Designing a nanobody against a plant X8 domain

The surface this nanobody covers is mostly an exposed run of loop, bordered by helices and a short strand. It belongs to an X8 domain-containing protein from a monocot.

Target sequence: MASHAGRLLLLLALAAALAGRSEGAWCVCRPDLPDATLQRTLDYACGSAADCKPIQRNAACFAPDTVKAHCSYAVNSYYQRSGQNPLACVFSSTAVISSTDPSTNGCKYPATPRIVEH

Starting nanobody: QVQLVESGGGLVQAGDSLRLSCAASGRTSSINAMGWFRQAPGKERERVASINTSTGGTDYADSVKGRFTISRDNAKRTLYLQMNTLKPEDTAVYYCAALVGLRDTYWGQGTQVTVSS

Predicted starting complex, target first:
Amino acid sequence: MASHAGRLLLLLALAAALAGRSEGAWCVCRPDLPDATLQRTLDYACGSAADCKPIQRNAACFAPDTVKAHCSYAVNSYYQRSGQNPLACVFSSTAVISSTDPSTNGCKYPATPRIVEH
Amino acid sequence: QVQLVESGGGLVQAGDSLRLSCAASGRTSSINAMGWFRQAPGKERERVASINTSTGGTDYADSVKGRFTISRDNAKRTLYLQMNTLKPEDTAVYYCAALVGLRDTYWGQGTQVTVSS
């Protein structure tokens, strides 16, 4: 069982790592690519590790109803669920790491994934 | 588990080429992405190139785009980095990395690349 000091050091290390890497680290789809291309990326991310419930009809991130927006949400969900793994924003050059928060009013993109130990 | 072993590093002159190899062994069926990272003395580790093993899609750091090529031999579970037109700025320890599942990163021990003028 970790002491209070040990748990605090772990939390500080995680916060420092996230602050140093995750503040300004999102994975988003390139806006200049055709919808058909971005749709394949969207489908791959949603079929893999992304949580795509927020971009379904009647969910908070469905609007705007565009492939670009849904693609960006999906790849970012994948990326954040990987713990911002440096290998998790590789989508055949259709996505890039961005330092800009892509969230909009009503649609919050994940940026600081919770660490859950089981 | 996954084990990664780099090879092919060495001392070369500016303008030369080198090919790094990374042999993956163990439970490699769950590798979703692989990549090369490098760390120069006094600097943070940086991504050089990466490949998604499901799609074959690649990404490169701007500093190496057009000079370095990442590739993978699926049958041998080997990742390669072809480094052309090497510069002194490319001097670093190069690490192979693999993403297993969603969150588990495995690293090799690194191979030194030194580029002299």

The structures and all effects on binding are computed predictions, not measurements. Numbering runs sequentially along each chain, without an antibody scheme. Replacements are always in the nanobody, and each mutant is compared with the current lead, initially the starting design.

1. Q: Gly57, in the binding loop CDR2, grazes the target's Val90 and Ser92. Would Gly57Thr make the predicted complex more or less stable?

A: Far less stable. No reliable binding arrangement emerges. The loop may lack room for a side chain, or need a backbone bend that glycine allows.

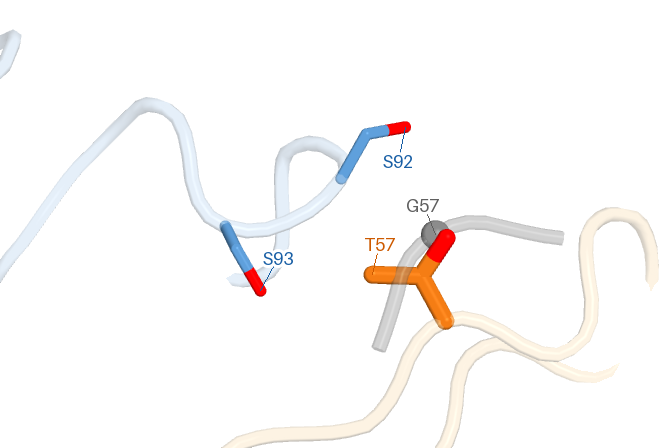
Gly57Thr near target Ser92 and Ser93, with the old side chain gray, the new orange and target residues blue. Dashes in these pictures mark polar contacts in a single prediction; a bond that most other predictions lack is treated as absent in the text.

2. Q: Leu99, in CDR3, rests against the target's Asn85, Leu87 and Ala88. Should we worry about Leu99Ile?

A: Yes, binding is predicted to worsen, and the nanobody's placement becomes uncertain. Isoleucine is equally greasy but branches nearer the backbone, so shape probably matters here.

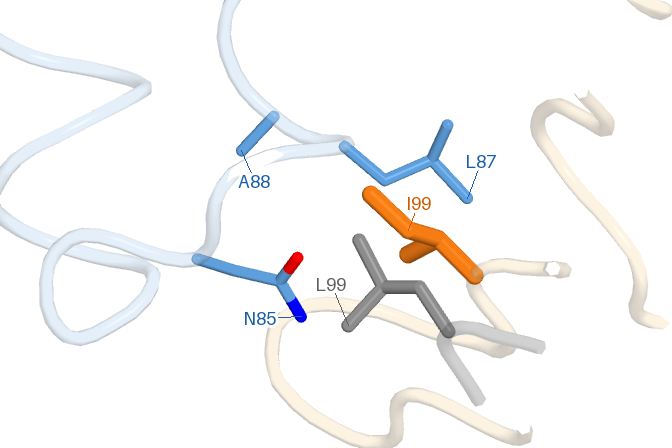
Leu99Ile with target Asn85, Leu87 and Ala88.

3. Q: Ser54, in CDR2, lies against the target's Tyr44. Would Ser54Val be expected to bind less well than the current lead?

A: No, about as well. Valine also meets Tyr44, so extra hydrophobic surface apparently adds little. Serine stays.

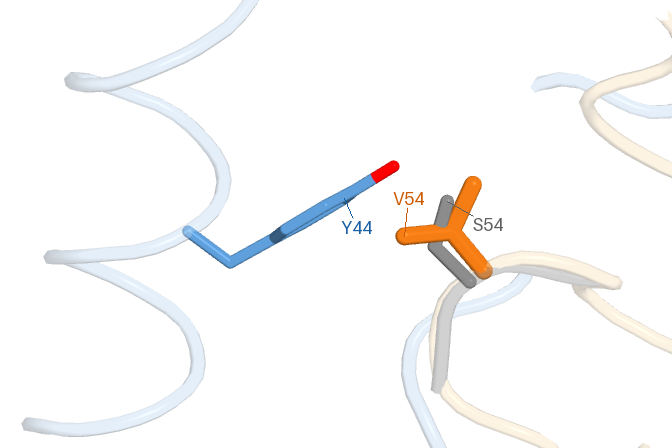
Ser54Val beside target Tyr44.

4. Q: In CDR3, Leu102 contacts the target's Ala49, Arg81 and Ser82, while Arg103 touches Ser82 and hydrogen-bonds to the Arg81 backbone. Good or bad for predicted binding: Leu102Arg + Arg103Pro?

A: Very bad, with no trustworthy complex. Arginine may be repelled by Arg81, and proline cannot donate a hydrogen bond, but we cannot separate their effects.

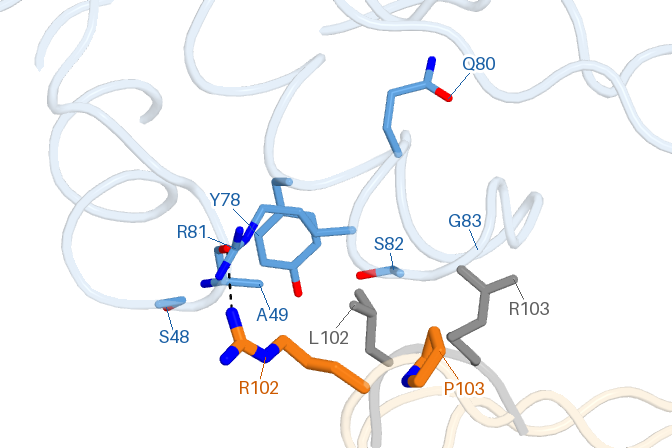
Leu102Arg + Arg103Pro near target Ala49, Tyr78, Arg81 and Ser82.

5. Q: Back to Gly57, at the edge of the target's Val90 and Ser92. What is Gly57Ile predicted to do to binding?

A: Diminish it greatly. The docking is again unreliable, and a nonpolar side chain failing like threonine suggests a problem of geometry.

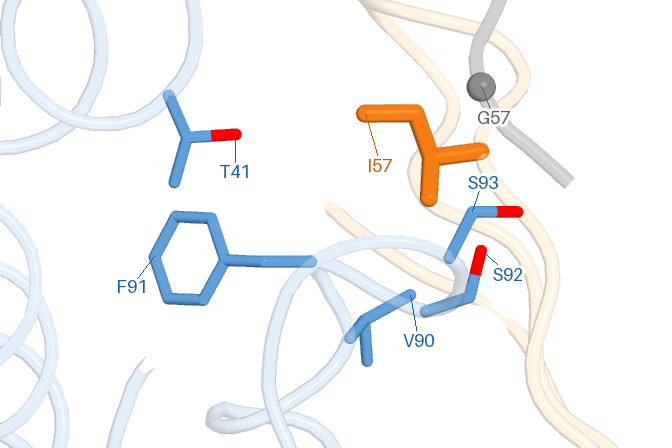
Gly57Ile near target Val90, Phe91, Ser92 and Ser93.

6. Q: Asp59, in CDR2, skims the target's Cys89, Val90, Phe91, Ser93 and Ala95; Arg103 meets Arg81 and Ser82. Would Asp59Gln + Arg103Lys make the modelled complex more or less stable?

A: More stable, and this becomes the current lead. Gln59 hydrogen-bonds to the backbone of Cys89 and Ala95 and leans on Val90. Lys103 keeps Ser82 but loses the Arg81 bond, while the nanobody's Thr55 gains a bond to the Phe91 backbone and nestles against Phe91 and Ser92. Glutamine's longer reach and hydrogen-donating amide plausibly help, though neither replacement is tested alone.

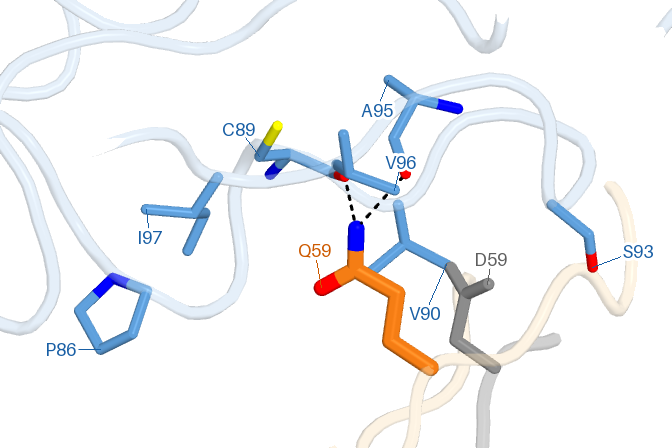
Asp59Gln with target Cys89, Val90, Ser93 and Ala95.

7. Q: Gly57 now brushes the target from Val90 through Ser93. Is Gly57Ser cause for concern?

A: Yes, predicted binding falls sharply, leaving no convincing fit. Even a small side chain seems too much.

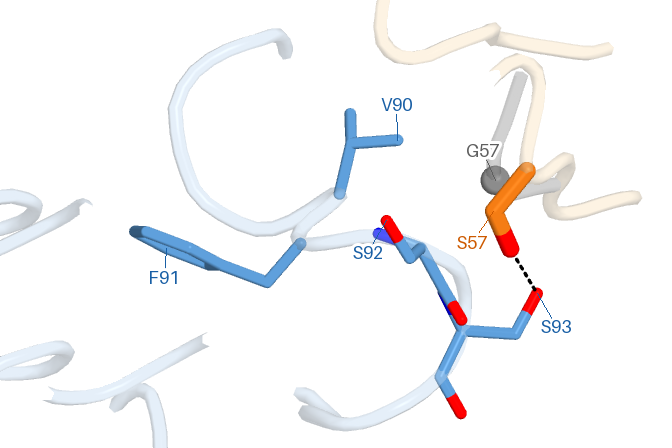
Gly57Ser beside target Val90 through Ser93.

8. Q: Asn52, in CDR2, sits against the target's Val90. Would Asn52Arg bind less well in the model?

A: Yes, far less well, and no dependable complex forms. A long, charged side chain probably fits poorly against this hydrophobic residue.

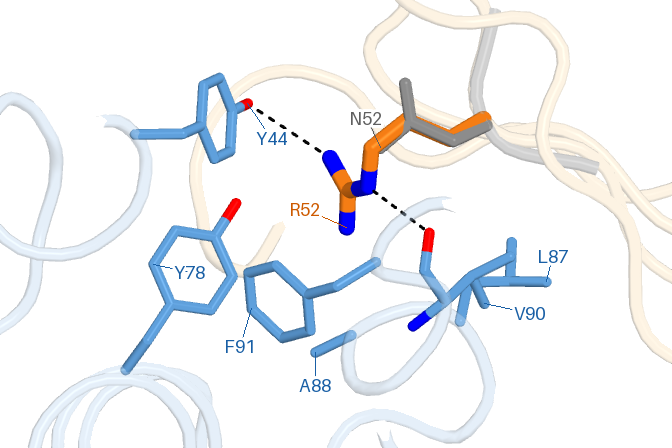
Asn52Arg among target Tyr44, Tyr78, Val90 and Phe91.

9. Q: Ile51, in CDR2, makes only glancing contact with the target's Val90. Is Ile51Thr good or bad for computed binding?

A: Good, and it joins the current lead. Threonine is just as marginal a neighbour of Val90, so the contacts do not explain the gain.

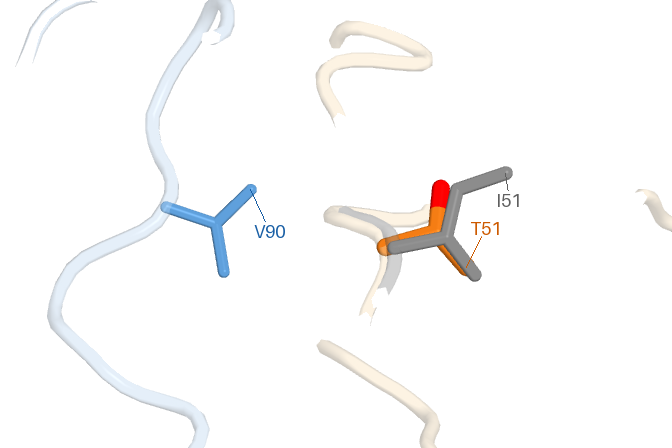
Ile51Thr near target Val90.

10. Q: Leu99 still covers the target's Asn85, Leu87 and Ala88. What should we expect Leu99Glu to do to binding?

A: Weaken it severely, with no credible placement. Burying a negative charge against Leu87 and Ala88 is probably costly.

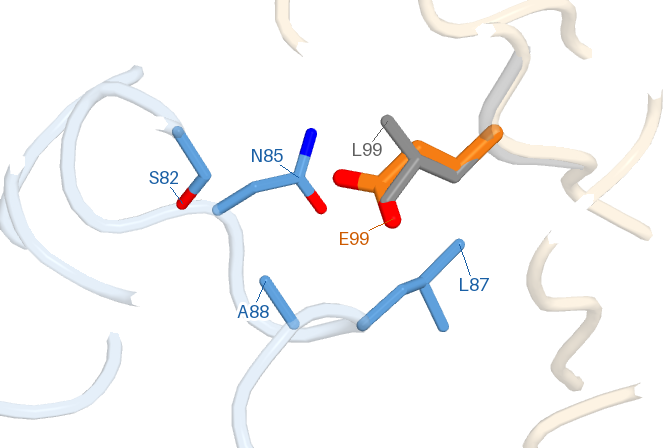
Leu99Glu, laid onto the earlier design's pose, with target Asn85, Leu87 and Ala88.

11. Q: With Asn52 against the target's Val90, would Asn52Leu give a more or less stable predicted complex?

A: Much less stable, and the docking is uncertain. Leucine might seem a natural partner for valine, but asparagine's compact shape or polar amide apparently matters more.

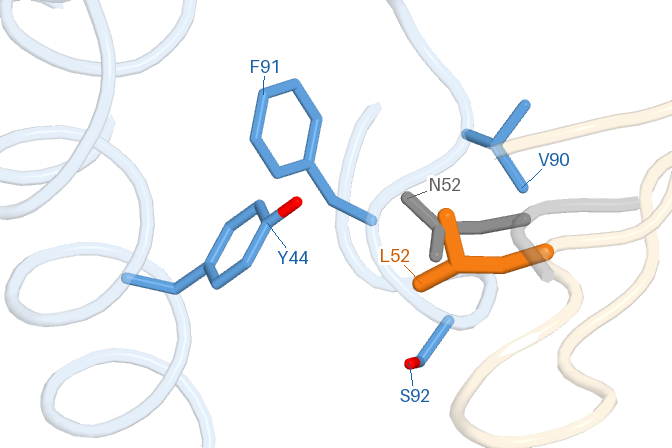
Asn52Leu near target Tyr44, Val90 and Phe91.

12. Q: Gly57 remains lightly in touch with the target's Val90 through Ser93. Should Gly57Tyr worry us?

A: Yes, binding is predicted to suffer badly, without a reliable fit. Small, branched and aromatic side chains have all failed, consistent with a tight space or a glycine-dependent turn.

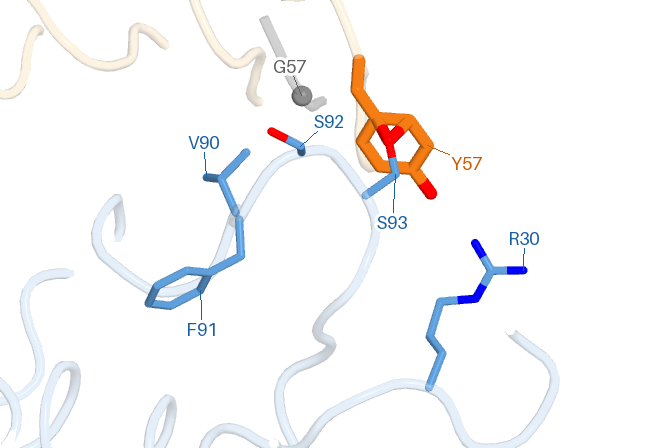
Gly57Tyr near target Arg30 and Val90 through Ser93.

13. Q: Thr105, in CDR3, hydrogen-bonds to the target's Asn85. Is Thr105Leu predicted to bind less well than the current lead?

A: Yes, by a wide margin, and its position on the target is doubtful. Leucine has no hydroxyl to make that bond, which likely contributes.

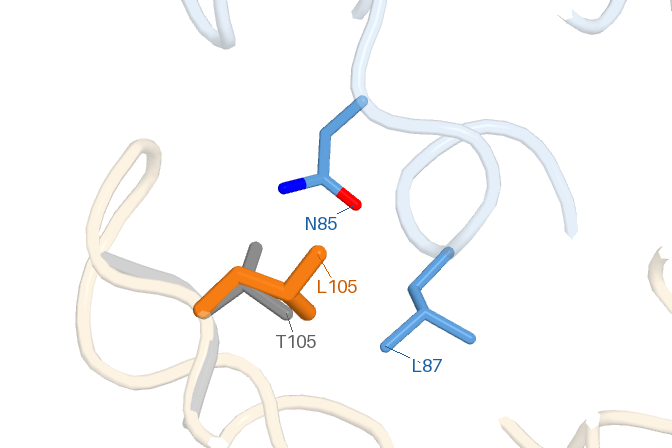
Thr105Leu, laid onto the earlier design's pose, with target Asn85 and Leu87.

14. Q: Ser54 now only grazes the target's Tyr44. Good or bad for predicted binding: Ser54Asp?

A: Good, and it enters the current lead. Asp54 lies against Tyr44 and hydrogen-bonds to it. The nanobody's Thr55 also gains contact with Tyr44, although its Leu102 leaves Ala49 and Arg81. A carboxylate suits a tyrosine hydroxyl, probably supplying what valine could not.

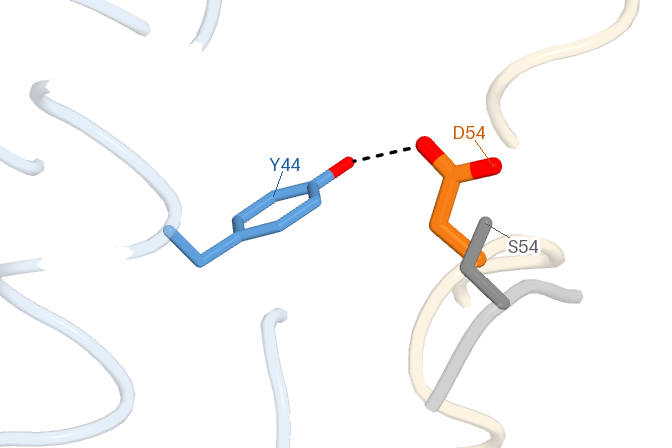
Ser54Asp beside target Tyr44.

15. Q: Thr55, in CDR2, contacts the target's Tyr44, Phe91 and Ser92 and bonds to the Phe91 backbone. Gln59 touches Val90 and bonds to the backbone of Cys89 and Ala95. What is Thr55Gly + Gln59Asp likely to do to modelled binding?

A: Reduce it drastically, leaving no believable complex. Glycine removes a side chain and aspartate shortens another, so either or both may be responsible.

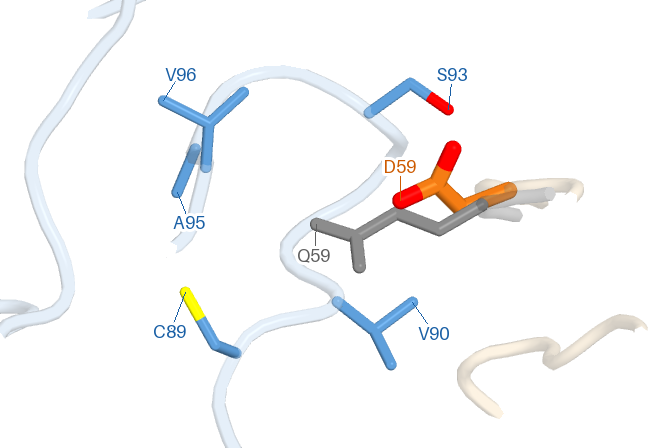
Gln59Asp with target Cys89, Val90 and Ala95.

16. Q: Asn52 now meets both Val90 and Phe91 of the target. Would Asn52Asp make the computed complex more or less stable?

A: Far less stable, with no settled placement. Aspartate keeps the size but adds charge and cannot donate a hydrogen bond. Together with arginine and leucine, this suggests a need for a compact, neutral, polar group.

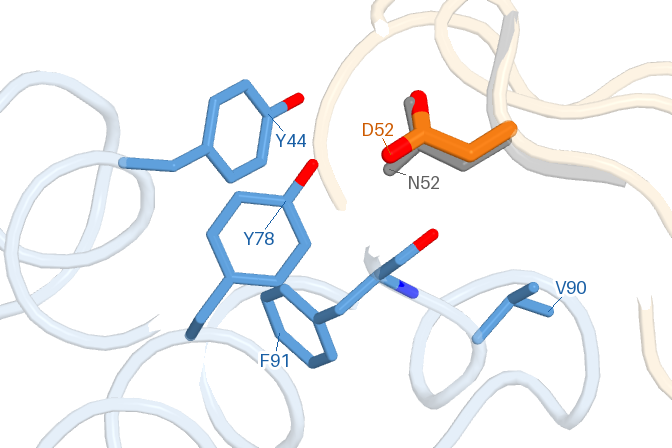
Asn52Asp, laid onto the earlier design's pose, near target Tyr44, Val90 and Phe91.

17. Q: Ser50, in CDR2, lies just within reach of the target's Leu87 and Val90. Should we be uneasy about Ser50Lys?

A: Yes, predicted binding is much worse. Lysine bonds to the backbone of Pro86 and Ala88 and presses against Leu87 and Val90, but the nanobody shifts. Its Leu102 and Lys103 gain contact with Arg81 and Ser82 respectively, while its Asn52 loses Phe91 and its Thr55 loses the bond to that residue's backbone. The new contacts seem to come at the expense of a better overall fit.

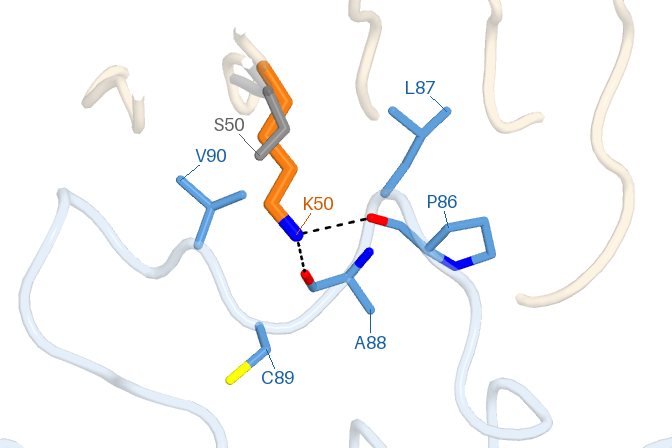
Ser50Lys with target Pro86, Leu87, Ala88 and Val90.

The best design is mutant 14, carrying Ile51Thr + Ser54Asp + Asp59Gln + Arg103Lys. It is predicted to bind far better than the start, with moderate confidence in the interface.

Final nanobody: QVQLVESGGGLVQAGDSLRLSCAASGRTSSINAMGWFRQAPGKERERVASTNTDTGGTQYADSVKGRFTISRDNAKRTLYLQMNTLKPEDTAVYYCAALVGLKDTYWGQGTQVTVSS

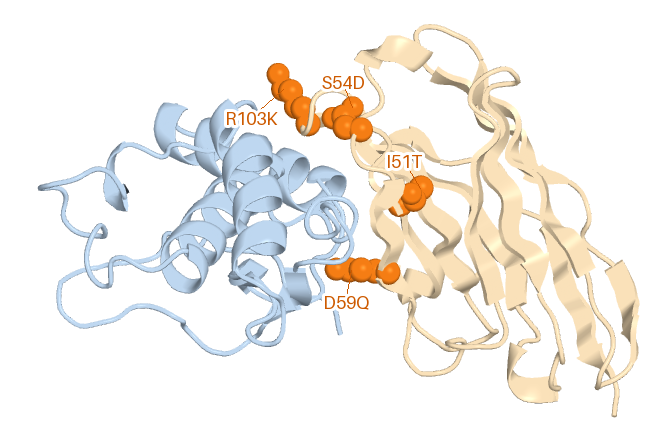
The whole final complex, target pale blue and nanobody pale orange, with side chains that differ from the start as orange spheres.

What does this target want? The predictions favor a close fit along its loop from Asn85 to Ser93. The nanobody's Ala33, Phe37 and Leu99 cover the target's Leu87, with leucine preferred over isoleucine or glutamate at 99, while Thr105 offers a hydroxyl to the target's Asn85.

In CDR2, they favor a neutral amide at 52 against the target's Val90 and Phe91, a hydrogen-bond acceptor at 54 for its Tyr44, glycine at 57 and, for unclear reasons, threonine at 51. Thr55, Thr58 and Gln59 bond to the target, chiefly its backbone, though none is tested singly. Also present, without individual tests, are nanobody Leu102 against target Tyr78 and salt bridges from framework Glu44 and Arg47 to target Arg21 and Glu23, respectively.

The predictions argue against any side chain at nanobody position 57, charge at 52 or 99, leucine at 52 or 105, and a long lysine at 50. They also disfavor the pairs Leu102Arg + Arg103Pro and Thr55Gly + Gln59Asp.